# Nanobody variants against PhnA

The target is the PhnA protein from Oceanospirillaceae.

Target sequence: MSRSHAHHQERTSGLSIFGKDLVRRSGAHCELCDAHRVALHIYEVPPAPKLPDLNDCLMLCDLCLDQIERPKRRDNNHWRCLNHAIWSDVPVVKMLAIAMLQQVAEEEPWALALFEQVYLTDDELRWQAQITLP

Starting nanobody, numbered sequentially along its chain: QVQLVESGGGLVQPGGSLRLSCAASGRSFRIFGMNWVRQPPGKGLEWVSGISWNGRLTTYADSVEGRFTIIRDNDKKMVYLQMTSLKTEDTAVYYCARTYSERSEPDYEGQGTQVTVSS

The predicted pose of the binder on its target:
């Protein structure tokens, strides 16, 4: 077992500690698109901190994960859910939604108009500046 | 998609000042963070300064903090780098670059502008 494989398994095990809290917070729904009765995964908003932190994690369905991690295959109609997700009371959900909206806004006038309505506190702006999506 | 044109470089003496300009095209300029990066002679690219899409957050490399100021004008689609107290080690080709975040690799397509600091 390689060193990088062992590190990955250790991190995944560390994230599982958050599972109870994340299921409770999300209501077993995808926290971006609100899909339910689908497989959900714990997602760390990049960049991952040295130690896993619940405040950087959310529950995402396979479709949202694919849409985030494969930008060249992005279906911008999927991201219409950002009309609601950017107003989330859960900070990490709001921040990921805004980061995705920024990418979609490069291609979609509706997303650009929505992005221009976004107001970030100074702390949120500093957080936005650190997020690294593919 | 986005075009960036740098200008304002030139020859200055140590201690001098210079203001670089970056003209951007495209409707989405307002949504990008903007950066200045530089390439000293015979060396790789190094990051100099960044400014958030709304202009409220500015950041600087330790080597230039206190001497350089980054400014943006979203109505004119311009980014500026006001440089003061220039040193010979500031000699480089300077590029402006867009990015979604400070930690993403900057996206630059311009030809850059040469700054030479020499006696």
């Amino acid at each position: 077992m390689s060193r990088s494989h062992a590190h990955h398994q250790e991190r995944t095990s560390g994230l599982s500690i958050f599972g109870k809290d994340l299921v409770r917070r999300s209501g077993a729904h995808c926290e971006l698109c609100d899909a339910h009765r689908v497989a959900l995964h714990i997602y760390e908003v990049p960049p991952a901190p040295k130690l896993p932190d619940l405040n950087d994690c959310l529950m995402l369905c396979d479709l949202c994960l694919d849409q985030i991690e494969r930008p060249k295959r992005r279906d911008n109609n999927h991201w219409r859910c950002l009309n609601h997700a950017i107003w989330s009371d859960v900070p990490v959900v709001k921040m990921l939604a805004i980061a995705m909206l920024q990418q979609v806004a490069e291609e979609e006038p509706w997303a650009l108009a929505l992005f221009e309505q976004v107001y970030l506190t100074d702390d949120e702006l500093r957080w936005q500046a650190q997020i690294t999506l593919p | 998609q986005v075009q960036l044109v740098e200008s304002g470089g030139g020859l200055v003496q140590p201690g001098g000042s210079l203001r670089l300009s970056c003209a951007a095209s495209g409707r989405s300029f307002r949504i990008f963070g903007m950066n200045w990066v530089r390439q000293p002679p015979g060396k790789g690219l190094e990051w100099v300064s960044g400014i958030s899409w709304n202009g409220r957050l500015t950041t600087y490399a330790d080597s230039v903090e206190g001497r350089f100021t980054i400014i943006r004008d979203n109505d004119k689609k311009m980014v500026y780098l006001q440089m003061t107290s220039l040193k010979t080690e500031d000699t480089a080709v300077y590029y402006c670059a867009r990015t979604y975040s400070e930690r993403s690799e900057p996206d630059y397509e311009g030809q850059g502008t040469q700054v030479t600091v020499s006696s």

All structures and binding effects described here are computed predictions, not experimental measurements.

## The binder's loops and the target's helices

The first candidate, I31H+N54H, is strongly disfavored by the calculation. In the starting design, binder I31 rests against target A105, E106 and F115 and hydrogen-bonds through its backbone to target Q102, while binder N54 lies against target L125. With the histidines, the binder cannot be placed reliably. Their polar rings may suit these largely nonpolar contacts poorly, though either mutation could be responsible. The starting design remains the template, the best design so far, on which each candidate is built.

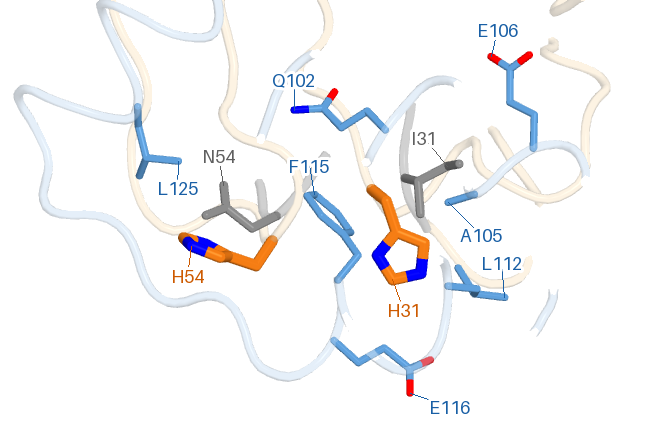
I31H+N54H near target Q102, A105, E106, F115 and L125, with old side chains in gray, new ones in orange and target residues in blue. Each close-up shows one of several predicted models, with close polar atoms joined by dashes; the discussion ignores those that don't recur across predictions.

S28R+E102Y gives a predicted loss. Binder S28 only grazes target E106, but binder E102 pairs backbone to backbone with target A129 and hydrogen-bonds to Q130. Tyrosine may be awkward to fit there, but the candidate's position is too uncertain to show what changes.

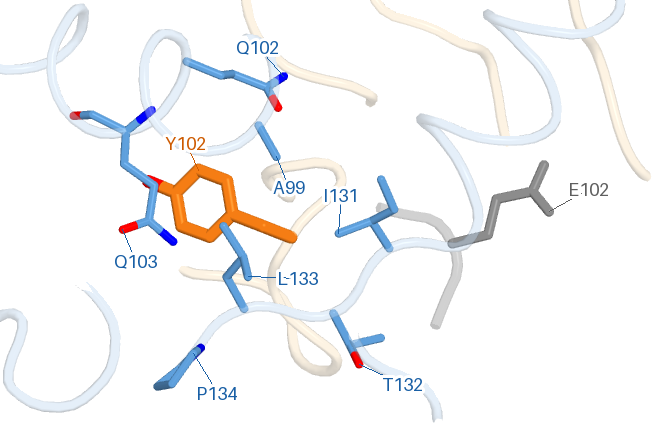
E102Y, overlaid on the template's pose, near target Q102, Q103, I131 and T132.

With R27M+W53T, the modelled interface deteriorates sharply, leaving no dependable binding arrangement. Binder R27 hardly reaches target L112, whereas W53 sits against target F115, L125 and Q128 and hydrogen-bonds to Q128. Threonine is much too small to cover that surface, which makes W53T the likelier cause.

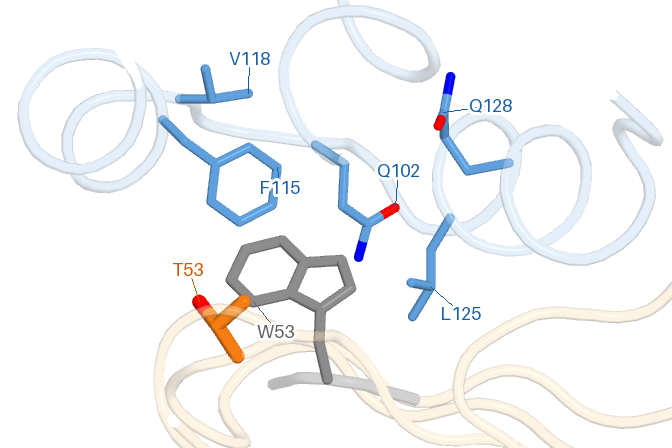
W53T among target F115, V118, L125 and Q128.

N54G+E102W brings a large predicted loss, again without a settled placement. Glycine removes the binder side chain that meets target L125, and tryptophan puts a bulky ring on the residue whose backbone pairs with target A129. Either could unsettle the fit.

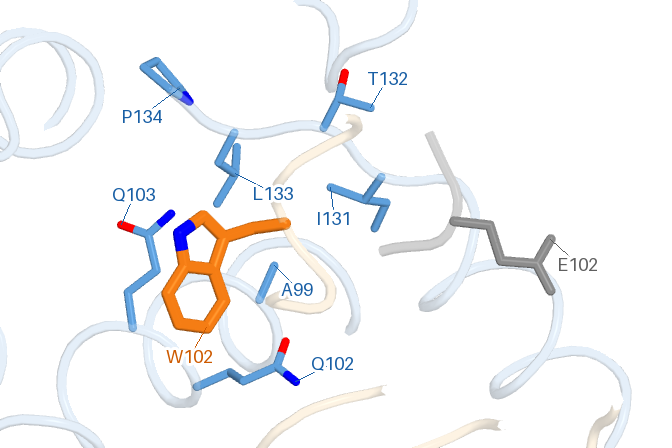
E102W, overlaid on the template's pose, near target Q102, Q103, I131 and T132.

The calculation disfavors F32N+Y100D. In the template, binder F32 leans on target E106, while binder Y100 hydrogen-bonds to that glutamate and lies against target Q102 and Q103. The candidate has no reliable pose. Plausibly it suffers from losing aromatic surface, from bringing a negative charge near target E106, or from both.

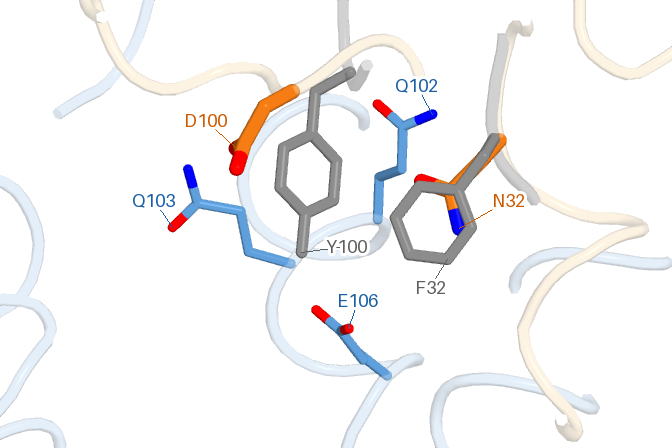
F32N+Y100D, overlaid on the template's pose, beside target Q102, Q103 and E106.

I31L+N54V makes the modelled interface deteriorate. Leucine moves a branch point in the side chain facing target A105 and F115, and valine replaces the amide beside target L125. The binder's placement becomes uncertain, which suggests that hydrophobic character alone is not enough at one or both sites.

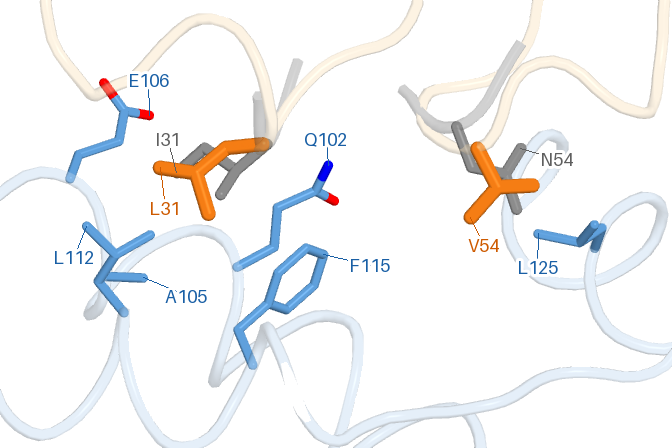
I31L+N54V near target A105, E106, F115 and L125.

R56E+S101R comes out as a predicted loss. Binder R56 forms a salt bridge with target D122 and a hydrogen bond to the backbone of L120, while binder S101 hydrogen-bonds to the backbone of target I131. Glutamate could repel D122, and arginine could crowd the serine's site, but no trustworthy pose emerges to check either idea. The starting design is still the template.

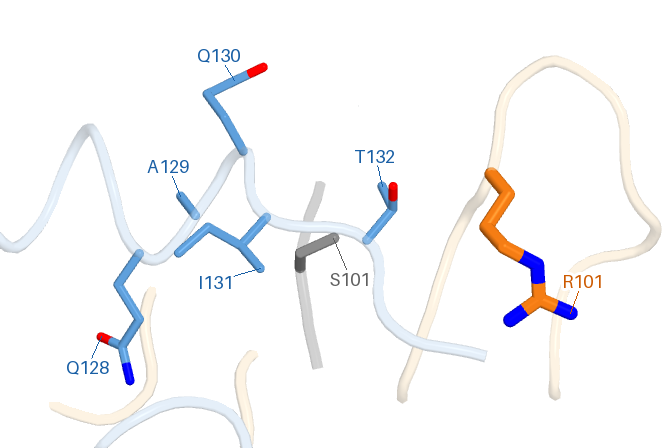
S101R, overlaid on the template's pose, beside target Q128 through T132.

## The edge near target Q130 and the patch around F115

R103Y+S104A leaves the modelled interface about as good as before. Binder R103 touches target P47, Q130 and T132, and S104 just brushes T132; neither replacement keeps a steady contact. Elsewhere, binder S101 loses its hydrogen bond and the packing shifts, with binder F32 now meeting target Q102, for example. The arginine's contacts appear dispensable, or are offset by these shifts. Neither mutation is kept.

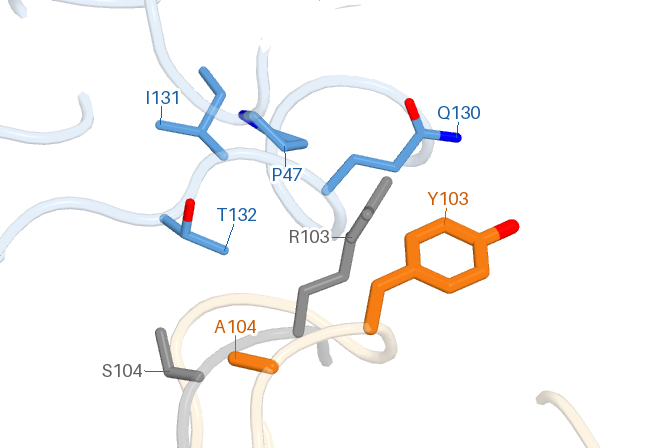
R103Y+S104A near target P47, Q130, I131 and T132.

R103K alone is neither favored nor disfavored by the calculation. Lysine retains the positive charge and the contacts with target Q130 and T132, but no longer reaches P47. That contact seems to matter little, and the template stays as it is.

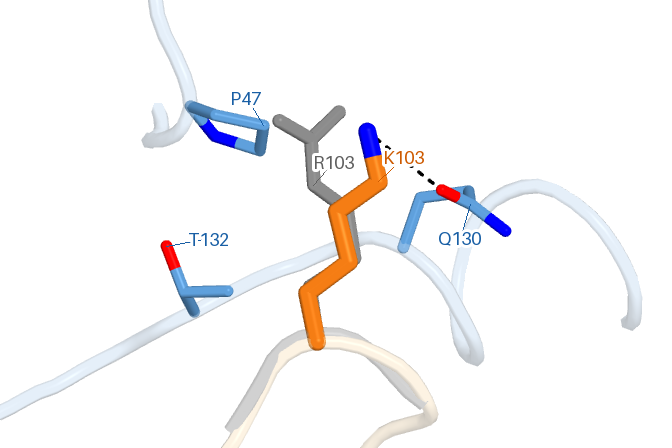
R103K beside target P47, Q130 and T132.

With W53F+R103A, the modelled interface improves greatly. Binder F53 gives up tryptophan's hydrogen bond to target Q128, but keeps the packing against F115, L125 and Q128 and adds L120. Binder A103 still touches target Q130 and now pairs its backbone with that of A129. Nearby, the backbone of binder Y100 gains hydrogen bonds to target Q102 and Q128, while binder E102 loses its bond to Q130.

Phenylalanine may fit the hydrophobic patch more neatly, and alanine may let its loop settle against the target, though their effects cannot be separated. This candidate becomes the template.

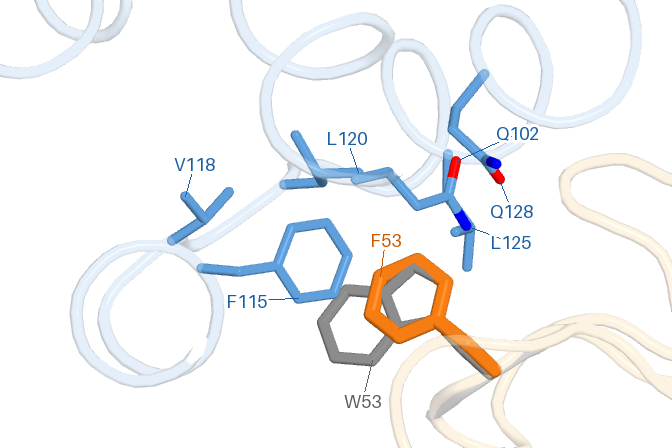
W53F among target F115, L120, L125 and Q128.

## Around target Q102 and E106

Y100R is disfavored by the calculation. The binder's tyrosine packs against target Q102 and Q103, hydrogen-bonds to E106 and makes backbone hydrogen bonds to Q102 and Q128. Arginine keeps none of this and merely skims target A129 and Q130. A positive charge might look attractive near a glutamate, but this single mutation suggests that the site prefers tyrosine's flat ring and hydroxyl.

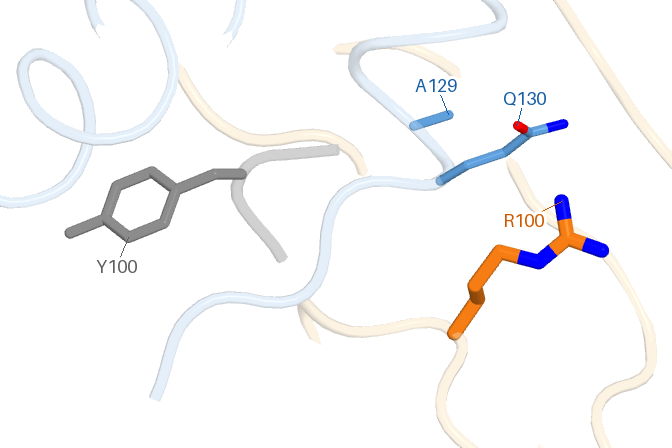
Y100R near target A129 and Q130, with the template binder overlaid on the new pose.

A large predicted loss follows from F32L+R98Q. Both binder positions face target E106: F32 rests on it and R98 forms a salt bridge with it. Leucine scarcely reaches the glutamate, and neutral glutamine has no stable target contact. Binder I31 also slips off E106. Loosening the hold on this glutamate probably explains the result, although neither mutation is tested alone.

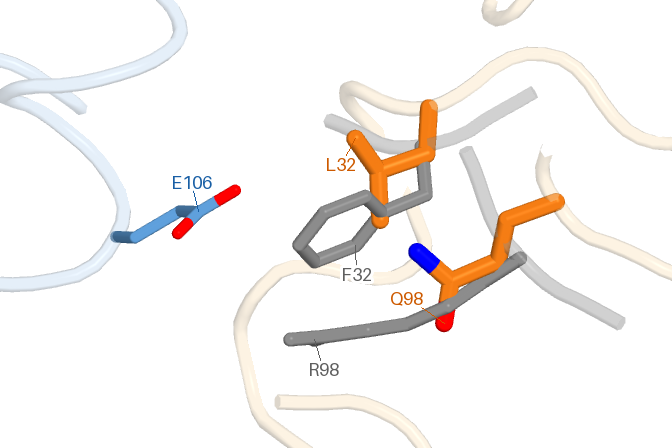
F32L+R98Q beside target E106.

## Along target D122 to I131

E102L yields a predicted gain. Like the glutamate it replaces, binder L102 packs against target A129 and pairs with its backbone, so the contacts alone do not explain the difference. One possibility is that glutamate, with no hydrogen bond to target Q130 in this template, pays a price for partly burying its charge, which leucine avoids. E102L joins W53F and R103A in the template.

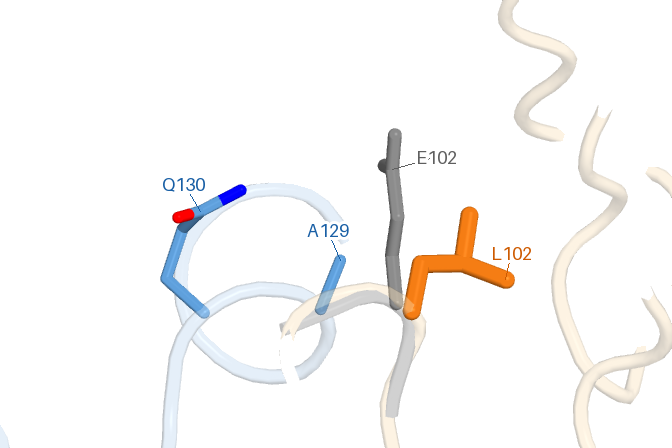
E102L beside target A129 and Q130.

The calculation strongly disfavors S28F+S101W and finds no convincing placement for it. Binder S101 nestles against target A129 and hydrogen-bonds to the backbone of I131. Tryptophan lacks that hydroxyl and needs far more room. Crowding there is a reasonable guess, but the new ring at binder position 28, near target E106, could also contribute.

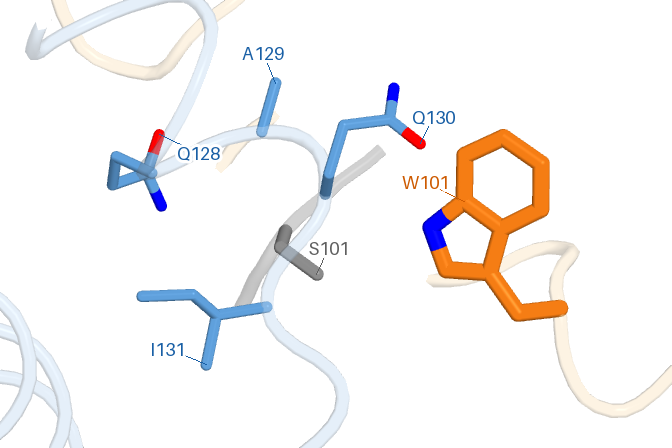
S101W, overlaid on the template's pose, beside target Q128, A129, Q130 and I131.

Under L57V+Y100S, the modelled interface deteriorates severely. Binder V57 preserves leucine's contacts with target L125 and R126 and adds D122. Binder S100, however, loses tyrosine's hydrogen bonds and only grazes target Q103, while binder I31 loses its packing against target Q102, A105 and E106. Together with Y100R, this points to the missing tyrosine as the likelier cause.

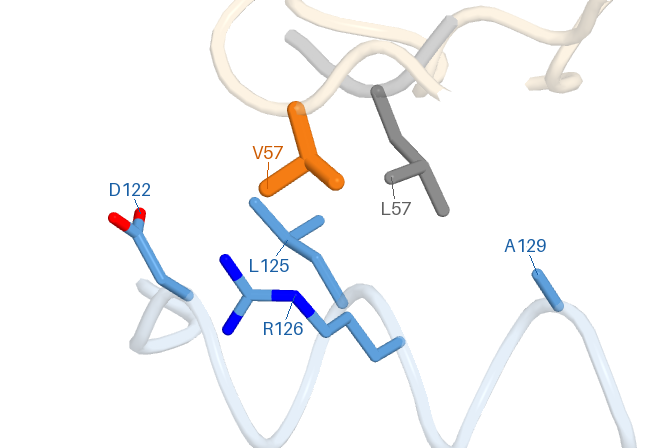
L57V near target D122, L125, R126 and A129.

L102M is a predicted loss. Methionine maintains the backbone hydrogen bond with target A129 but no longer packs against that residue. Both side chains are hydrophobic, so leucine's advantage may lie in its compact, branched shape and lower flexibility. The template keeps L102.

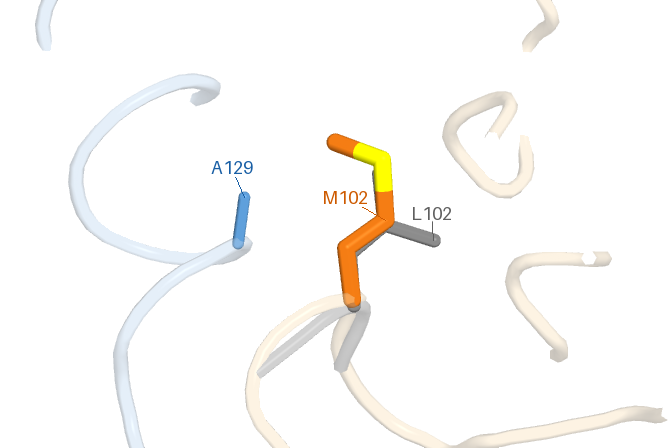
L102M beside target A129.

## The flanks of target E106

S28T+G33A is favored by the calculation. Where binder S28 barely reaches target E106, threonine packs against it, presumably helped by its extra methyl group. Binder A33, like the glycine before it, has no steady target contact, though it might stiffen the loop. Binder S52 loses its contact with target L125. The predicted gain could come from either mutation, and both enter the template.

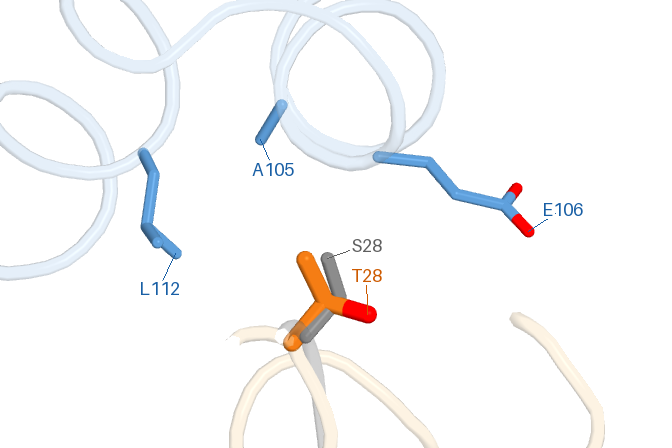
S28T near target A105, E106 and L112.

R27Q+R98K produces essentially no predicted change. Binder R27 only brushes target P109 and L112, and glutamine still brushes L112. Binder K98 preserves the salt bridge with target E106, suggesting that either positive side chain can serve there. The template is unchanged.

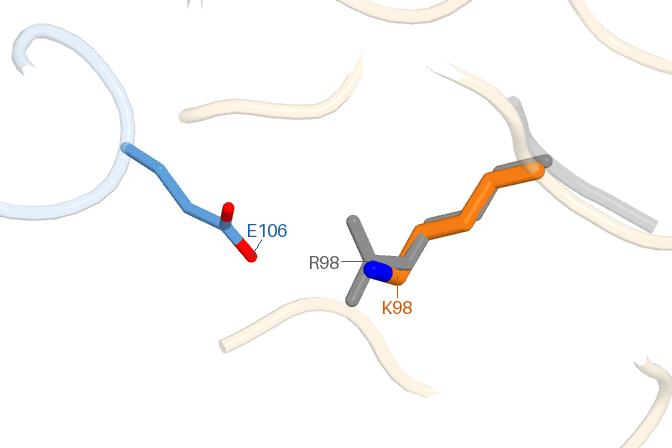
R98K beside target E106.

## The interface as a whole

The best design overall carries S28T+G33A+W53F+E102L+R103A. The calculation strongly favors it over the starting nanobody, and its interface is predicted with confidence.

Final sequence: QVQLVESGGGLVQPGGSLRLSCAASGRTFRIFAMNWVRQPPGKGLEWVSGISFNGRLTTYADSVEGRFTIIRDNDKKMVYLQMTSLKTEDTAVYYCARTYSLASEPDYEGQGTQVTVSS

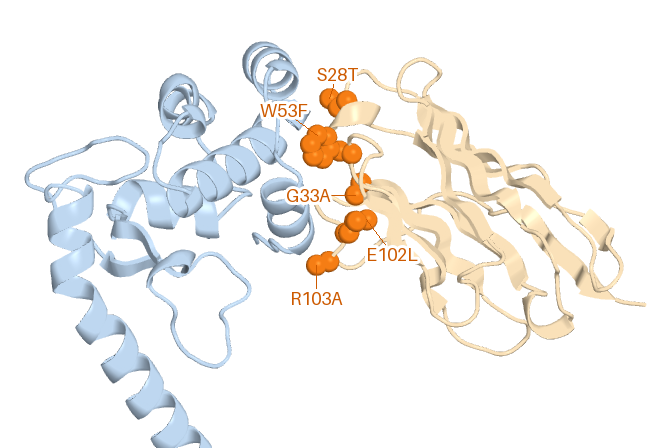
The whole final complex, with the target in pale blue, the binder in pale orange and the side chains that differ from the start as orange spheres.

Around target Q102 and E106, the predictions favor close packing backed by a positive charge. Binder Y100 has the clearest support, alongside arginine or lysine at position 98. I31 and F32 are worth keeping, although their replacements appear only in paired mutations. Threonine at 28 and alanine at 33 are favored as a pair.

On the hydrophobic patch formed by target F115, L120 and L125, the predictions favor an aromatic ring at binder position 53, with phenylalanine in the best design. Around it, binder N54 and L57 cover target L125, and binder R56 supplies the positive partner for target D122.

Along target A129 to I131, the modelled fit relies largely on hydrogen bonds to the backbone. The preferred binder loop has a small serine at 101, leucine rather than glutamate or methionine at 102, and alanine at the fairly tolerant position 103. The calculations argue against replacing binder Y100 and, on the less direct evidence of paired mutations, against bulky residues at 101, aromatic rings at 102, a small polar residue at 53, or removing the positive charges that face target E106 and D122.